Mutating a minibinder against a Prevotellaceae MORN repeat protein

The starting design was a helical minibinder of 71 residues that laid its first helix across the strands of its target, a MORN repeat protein from Prevotellaceae. All structures and binding effects described here were computed rather than measured, and may be mistaken.

Target sequence: MAKYDDGYLKRRQINGALFGELRYYFLNGNLQQLGEYYSRDFECGIWKEYDIEGHLLKEVNKDEPYKQFSWQKVLLFTKKKDIDLNDERTYVGRYIDESNIPCWDISWHKKGEGFGRNVVIDARNGRIINETISCMEK

Starting design: MEVSELEVFRIERLARQLAHKAHREGKDIYSPETFEEAFRVVKEEFPDVDDSILRYIVMEEFEEFRRRYLR

This is the structural model for those sequences.
Amino acid sequence: MAKYDDGYLKRRQINGALFGELRYYFLNGNLQQLGEYYSRDFECGIWKEYDIEGHLLKEVNKDEPYKQFSWQKVLLFTKKKDIDLNDERTYVGRYIDESNIPCWDISWHKKGEGFGRNVVIDARNGRIINETISCMEK
Amino acid sequence: MEVSELEVFRIERLARQLAHKAHREGKDIYSPETFEEAFRVVKEEFPDVDDSILRYIVMEEFEEFRRRYLR
């Protein structure tokens, strides 16, 4: 369990409970950080950081590395594959790999199947760079 | 002052990402070796967070991964 330090967190769900807004505050009530996130899996949009006196320190566009294959294209992929984004076994993450390649990491279980599926998509061009079927071991 | 709620959110996300990576790479998500690999990555990213806190969060996320994706 996380320990309280000198701030607190507010969350607000948007876009049908898949996207949310995260606000983190200093103890004096001033905003420290503000940004959006998808589920509990990635930060997105423009994140803003402030000092304790309320001055904007920086903005970071968390989507910038993934702009060539954005969320809208990921959403299209999920529709083509009949992926249920509300299923607890569905995962959509993204990361910059060791070769500095932005990647989408998508895992799901298809309805009626007893195994999981995973793809890793190169966010520069939309190519699937890895595809895995999870064999259940007994 | 051990860890902020924002840090916990970010540690949890990284741990989930590492569990998914380990699984797709064919590593044994139940093995201590896989767990220790993930912990090292998390420690590099969050070097100022106490080791016991990081290990607890990584362990909890790995257990959640196994429950959600392997059962």
């Amino acid at each position: 369990m996380a320990k309280y330090d000198d701030g607190y967190l507010k969350r607000r769900q948007i876009n049908g409970a898949l996207f949310g807004e995260l606000r983190y505050y200093f103890l004096n009530g001033n905003l420290q950080q503000l940004g959006e996130y998808y589920s509990r899996d990635f930060e997105c949009g423009i994140w803003k950081e402030y000092d304790i006196e309320g001055h904007l320190l920086k903005e970071v566009n968390k989507d910038e590395p993934y702009k060539q294959f954005s969320w809208q294209k990921v959403l299209l992929f999920t529709k083509k594959k009949d992926i249920d984004l509300n299923d607890e076994r569905t995962y959509v993450g993204r990361y910059i790999d060791e070769s500095n390649i932005p990647c989408w990491d998508i895992s799901w279980h298809k309805k009626g199947e007893g195994f999981g599926r995973n793809v890793v998509i190169d966010a520069r061009n939309g190519r699937i760079i890895n595809e895995t079927i999870s064999c259940m071991e007994k | 002052m051990e860890v902020s709620e924002l840090e916990v959110f970010r540690i949890e996300r990284l741990a989930r990402q590492l569990a998914h990576k380990a699984h797709r790479e064919g590593k044994d998500i139940y093995s201590p070796e896989t767990f220790e690999e993930a912990f090292r990555v998390v420690k590099e990213e969050f070097p100022d967070v106490d080791d016991s806190i990081l290990r607890y969060i990584v362990m909890e996320e790995f257990e959640e991964f196994r429950r959600r994706y392997l059962r």

Early in helix 1, binder L6 and F9 rested against target L22 and nearby tyrosines. Midway along, binder R10, R13 and R16 paired with target E43 and D41, while Q17, H20 and R24 continued toward target Y91, Y95 and D105. Helix 3 met the target loops carrying R40 and R89. Each mutant was built on the best design so far, called the working design, and compared with it.

Introduced into the starting design, R13T and R24L produced a large loss in predicted binding. Binder T13 hydrogen-bonded to the backbone of target R40 but gave up the salt bridge to E43. In helix 1, leucine at 24 also lacked arginine's salt bridge to target D105 and hydrogen bond to Y95, touching only N118. Either mutation could have been responsible.

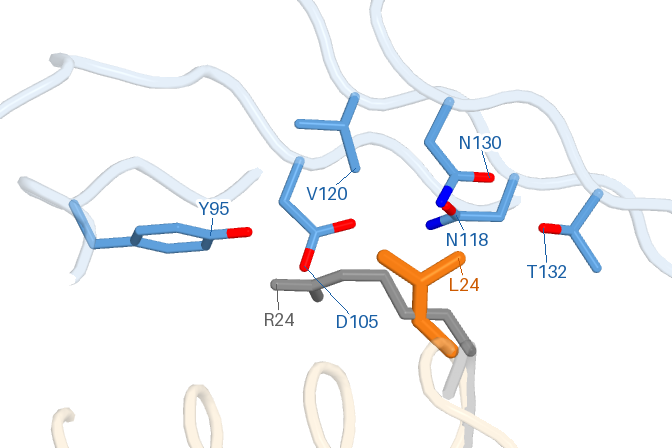
Binder R24L near target Y95, D105 and N118, with the old side chain gray, the new one orange and target residues blue. Dashes in these pictures mark polar contacts in a single prediction; some don't hold up in repeat predictions, and the text doesn't count them.

The V3H, R13G, H20M mutant was predicted to lose affinity. Binder H3 only grazed the target, and M20 kept histidine's contact with target Y91 while adding S107. Glycine at 13 shed nearly all of that position's contacts and may also have loosened the helix.

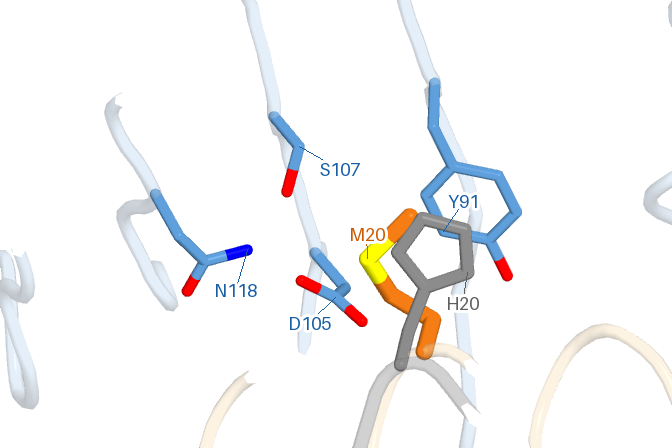
Binder H20M beside target Y91 and S107.

L6F with R71A amounted to a downgrade in modelled binding. The ring at binder position 6 reached target W47 but left L22, and binder E5 lost its hydrogen bond to the target L9 backbone, suggesting an awkward fit. The terminal R71 had had little contact to lose.

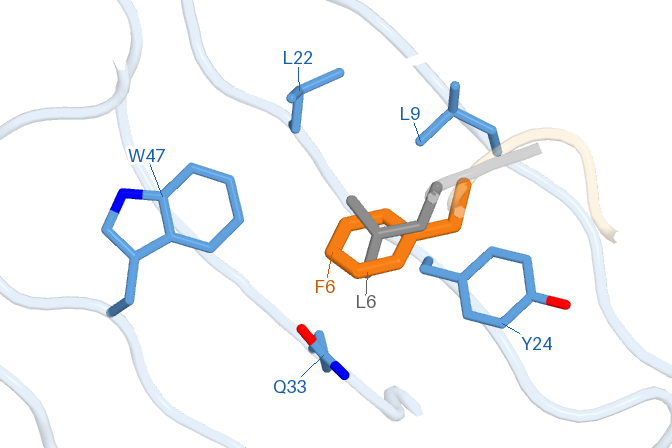
Binder L6F among target L22, Y24, Q33 and W47.

As a variant of the starting design, E12Q with R68I was a stronger predicted binder. Binder R68, in helix 3, had held its positive charge close to target R40. Isoleucine removed that likely repulsion and packed against target E88 and R89, while Q12 merely brushed R40. Position 68 offered the clearer explanation, though it was not tested alone. This mutant became the working design.

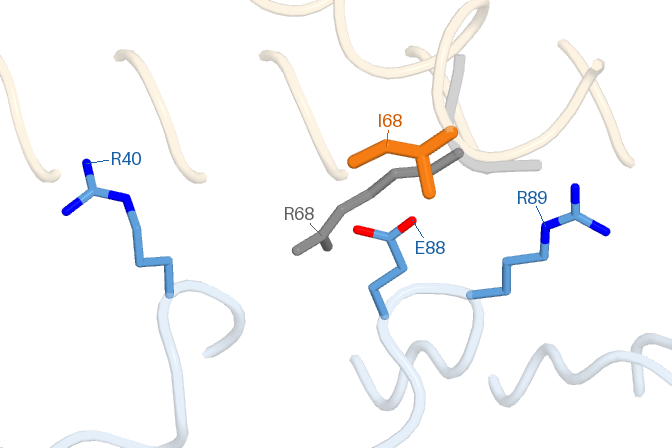
Binder R68I near target R40, E88 and R89.

Adding Q17W and Y69R produced a loss in computed binding. Tryptophan at binder position 17 still lay against target Y95 but lacked glutamine's hydrogen bond to the R94 backbone. Binder R69 gained a hydrogen bond to the backbone of target R89, although it brought another positive charge toward that arginine.

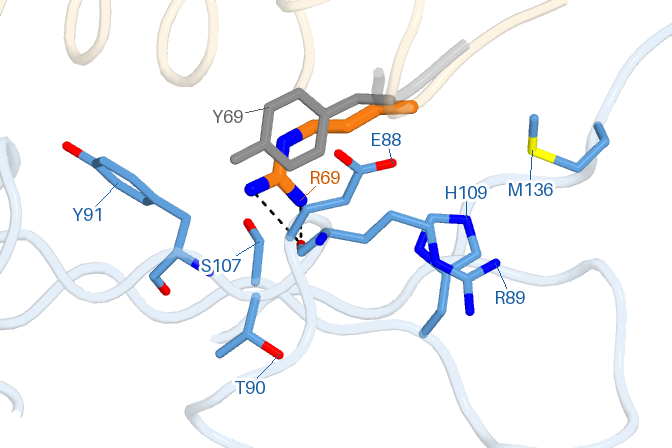
Binder Y69R beside target R89 and Y91.

The E5D, L70H mutant was expected to keep about the same affinity and was not carried forward. The shorter binder D5 still touched target L9 without bonding to its backbone, so that bond appeared dispensable. Position 70 remained at the fringe of the interface.

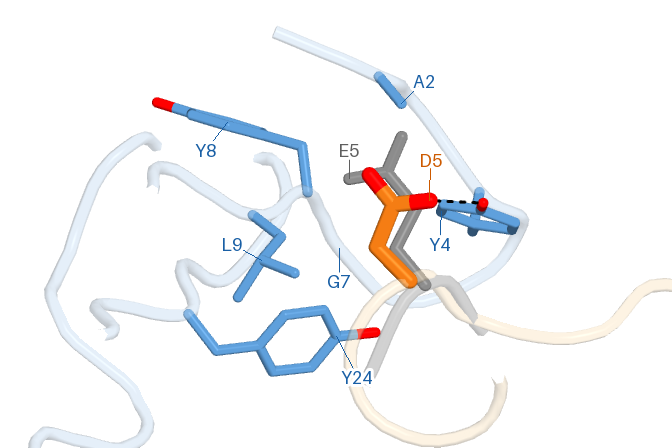
Binder E5D next to target L9.

R13E with Q17L counted as a predicted downgrade. The charge reversal at binder position 13 replaced a salt bridge to target E43 with a probable repulsion. Leucine at 17, like tryptophan, kept the contact with target Y95 but could not bond to the R94 backbone.

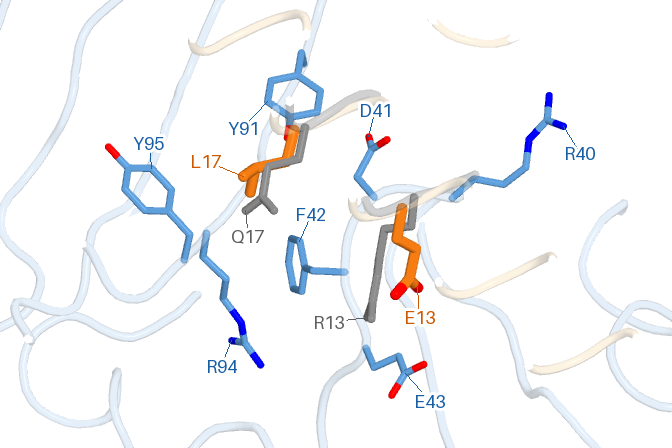
Binder R13E and Q17L with target D41, E43, R94 and Y95.

The mutant carrying R10H, Q12Y and H23Y was a much weaker binder in the model. Binder Y12 made no lasting contact, and Y23 preserved histidine's hydrogen bond to target S134. The likeliest cost lay at position 10, where histidine hydrogen-bonded to target E43 but lost arginine's salt bridge and its hydrogen bond to Q33.

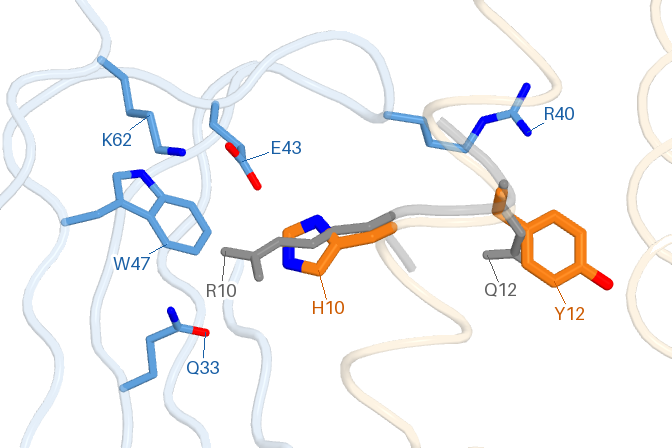
Binder R10H and Q12Y with target Q33, R40 and E43.

Introduced together, A38I and Y69F produced essentially no net change in predicted binding, and neither was kept. Binder position 38, in helix 2, stayed clear of the target. F69 added target Y91 to its contact with R89, while binder Q17 lost its bond to the target R94 backbone, perhaps offsetting the gain.

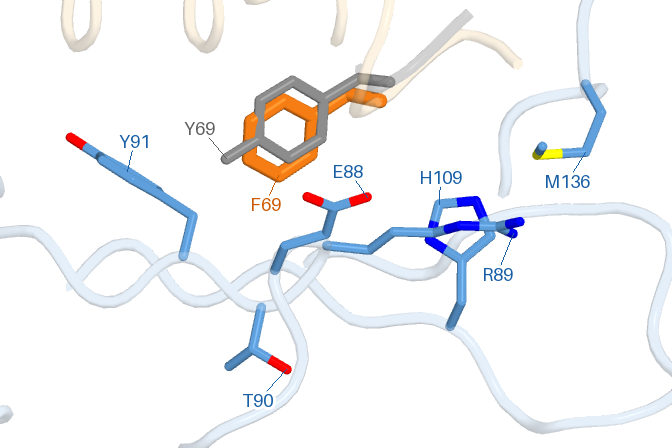
Binder Y69F near target R89 and Y91.

The S4F, R71Y mutant lost affinity in the prediction. Binder S4 had nestled against target Y24, whereas phenylalanine found no stable partner, and neighboring L6 lost target L22 and Q33. The new contact between binder Y71 and target M136 apparently did not compensate.

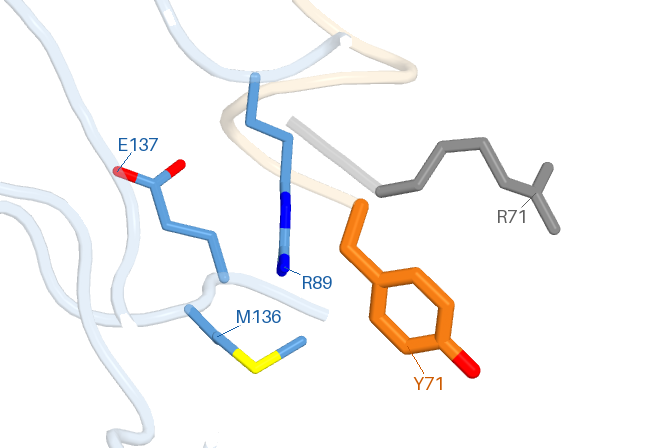
Binder R71Y near target R89, M136 and E137.

S4M, F9E and R24L together were a large downgrade in computed binding. Binder M4 still touched target Y24. E9 formed a salt bridge with target R11 but abandoned the greasy contacts with L22 and Y37, and L24 again forfeited the polar links to Y95 and D105. Both severe setbacks with R24L pointed toward a need for arginine there, without isolating it.

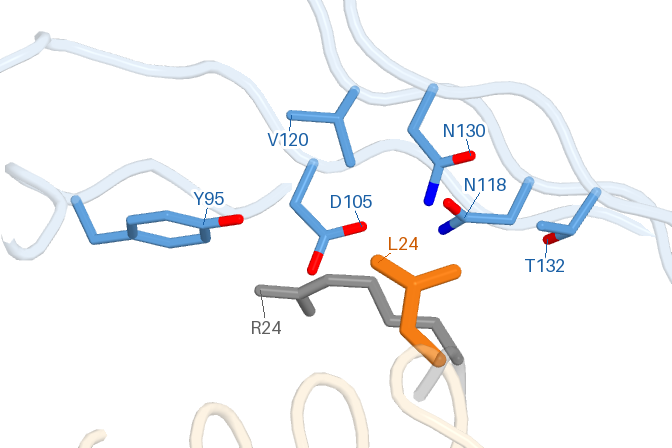
Binder R24L with target Y95, D105, N118 and T132.

As a variant of the working design, E5R with R13Y was predicted to bind about equally well and was set aside. Binder R5 lay against target Y4 and L9, and Y13 against R40, D41 and E43. The salt bridge from position 13 was gone at no evident net cost, which suggested it was replaceable.

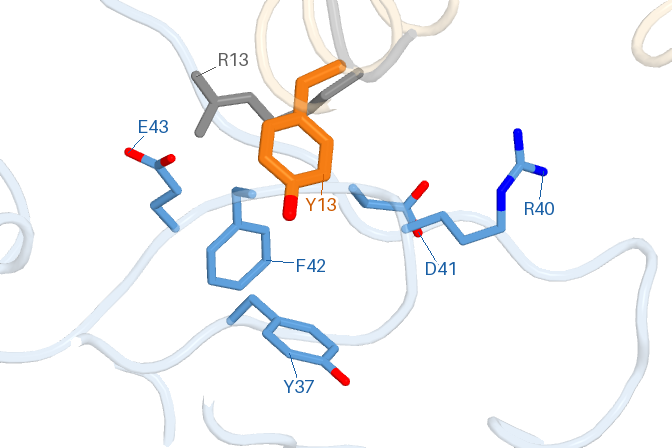
Binder R13Y alongside target R40, D41 and E43.

Introducing R13A and Y69F produced a gain in predicted binding. Binder A13 touched only target D41, while F69 packed against R89 and Y91. Since Y69F had been neutral alongside A38I, alanine may have contributed, perhaps because it favors a helix more than threonine or glycine does and avoids glutamate's repulsion. Both mutations entered the working design.

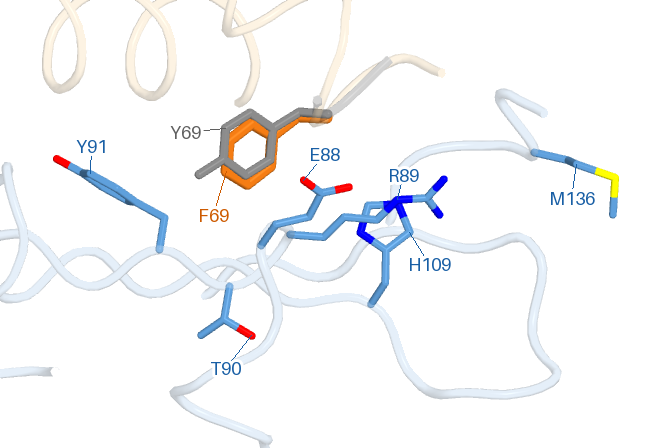
Binder Y69F against target R89 and Y91.

The A13R, Q17N, R71N mutant was expected to lose affinity. Binder R13 regained its salt bridge to target E43, but the shorter N17 bonded to Y91 instead of the R94 backbone and left Y95. N71 also dropped a backbone hydrogen bond to target R89. Restoring the charge pair did not make up for these changes.

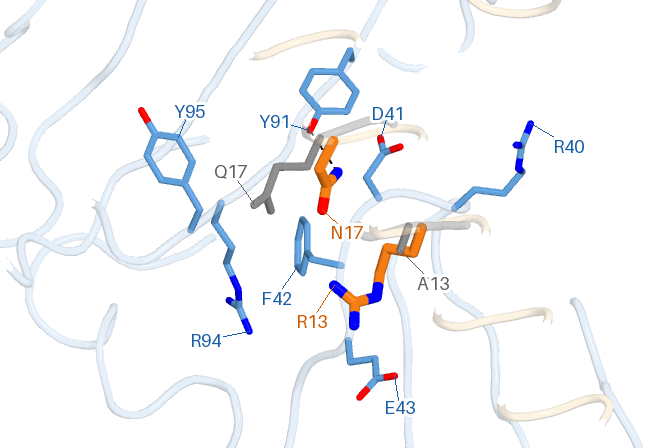
Binder A13R and Q17N with target E43, Y91, R94 and Y95.

H20I with E64Y registered as a downgrade in the model. Binder I20 still met target Y91, but nearby Q17 lost its bond to the R94 backbone and R24 its packing against Y95. In helix 3, tyrosine at 64 removed a salt bridge to target R40, another plausible cost.

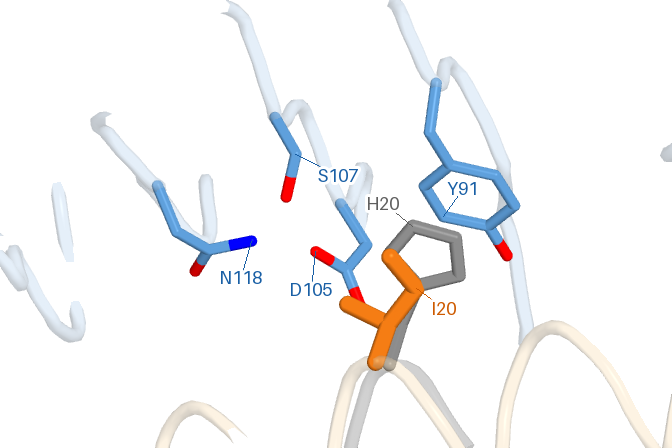
Binder H20I next to target Y91.

The mutant combining E5Q, R24M and L70Y was a weaker predicted binder. Binder Q5 shifted from target L9 to Y4, and Y70 gained a backbone hydrogen bond with M136. M24 retained contact with target N118 and V120 but, like leucine, lost Y95 and D105, suggesting that a long nonpolar chain could not replace arginine's charged tip.

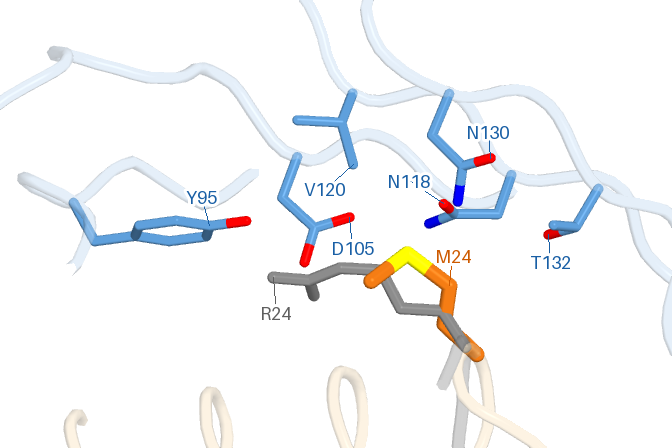
Binder R24M among target Y95, D105, N118 and V120.

Introduced into the working design, R16L, H20F and F69K produced a large loss in predicted binding. The model could not place this mutant reliably, so its contacts were unknown. The mutations removed the binder arginine that had paired with target D41 and altered both residues that had packed against Y91.

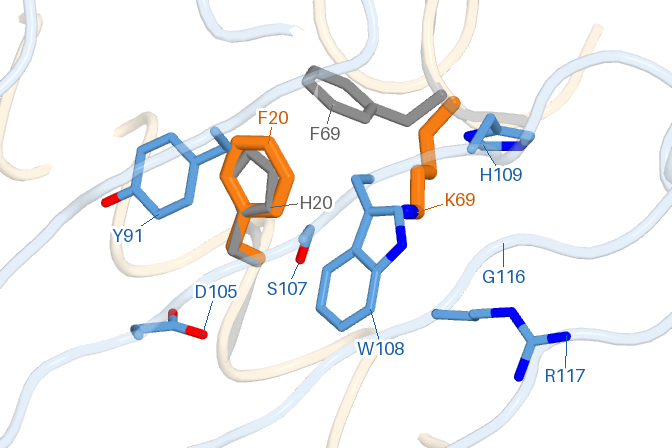
Binder F69K and H20F near target Y91 and S107, with the mutant laid onto the earlier design's pose.

The F9P, R16E mutant was predicted to lose much of its affinity, and its position on the target was likewise uncertain. Proline probably disrupted helix 1, and glutamate put a negative charge where binder R16 had paired with target D41.

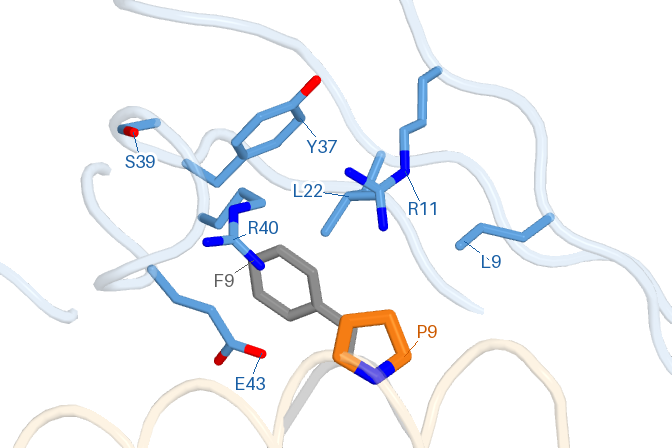
Binder F9P near target R11, L22 and Y37, with the mutant laid onto the earlier design's pose.

F9M, Y56E and R71N together were an upgrade in predicted binding. Binder M9 kept only target L22 among phenylalanine's partners, E56 in helix 3 stayed off the target, and N71 lost the backbone bond to R89. The contacts did not explain the gain, although methionine, unlike glutamate or proline, was both nonpolar and well suited to a helix. All three mutations were kept.

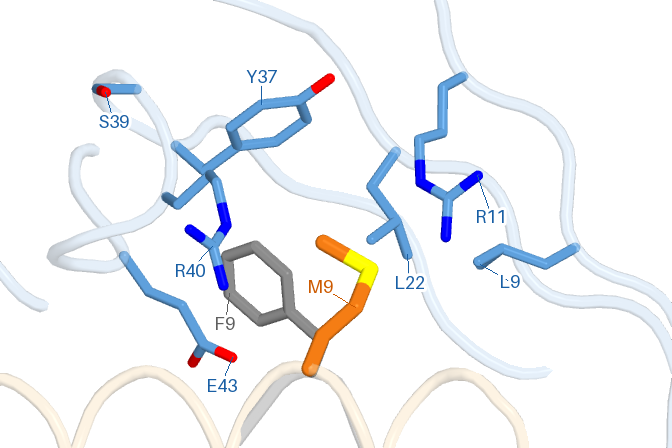
Binder F9M beside target L22 and Y37.

This last mutant was the best design overall, predicted to bind far better than the start, with a confidently modelled interface. It carried F9M, E12Q, R13A, Y56E, R68I, Y69F and R71N.

Final design: MEVSELEVMRIQALARQLAHKAHREGKDIYSPETFEEAFRVVKEEFPDVDDSILREIVMEEFEEFRRIFLN

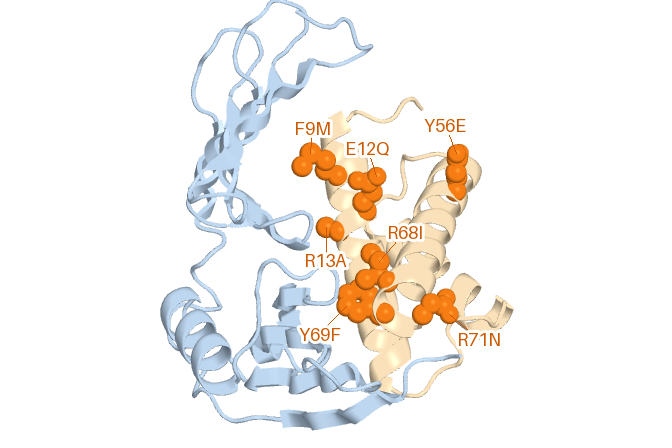
The final complex, with the target pale blue, the binder pale orange and side chains that differ from the start shown as orange spheres.

Because mutations were always combined, the lessons for single positions remained inferences. Along helix 1, the predictions favored nonpolar side chains at binder positions 6 and 9 against target L22, and arginines at 10, 16 and 24 to pair with target E43, D41 and D105. They also favored glutamine at 17 to reach the target R94 backbone, histidine at 20 against Y91, and alanine at 13, where a salt bridge appeared unnecessary.

In helix 3, the predictions favored glutamates at binder positions 61 and 64 facing target R40, with isoleucine at 68 and phenylalanine at 69 against the stretch from E88 to Y91. They argued against positive charge at binder positions 68 and 69, acids at 9, 13 or 16, bulky rings at 4 or 6, glycine or proline within helix 1, and nonpolar replacements for Q17 or R24.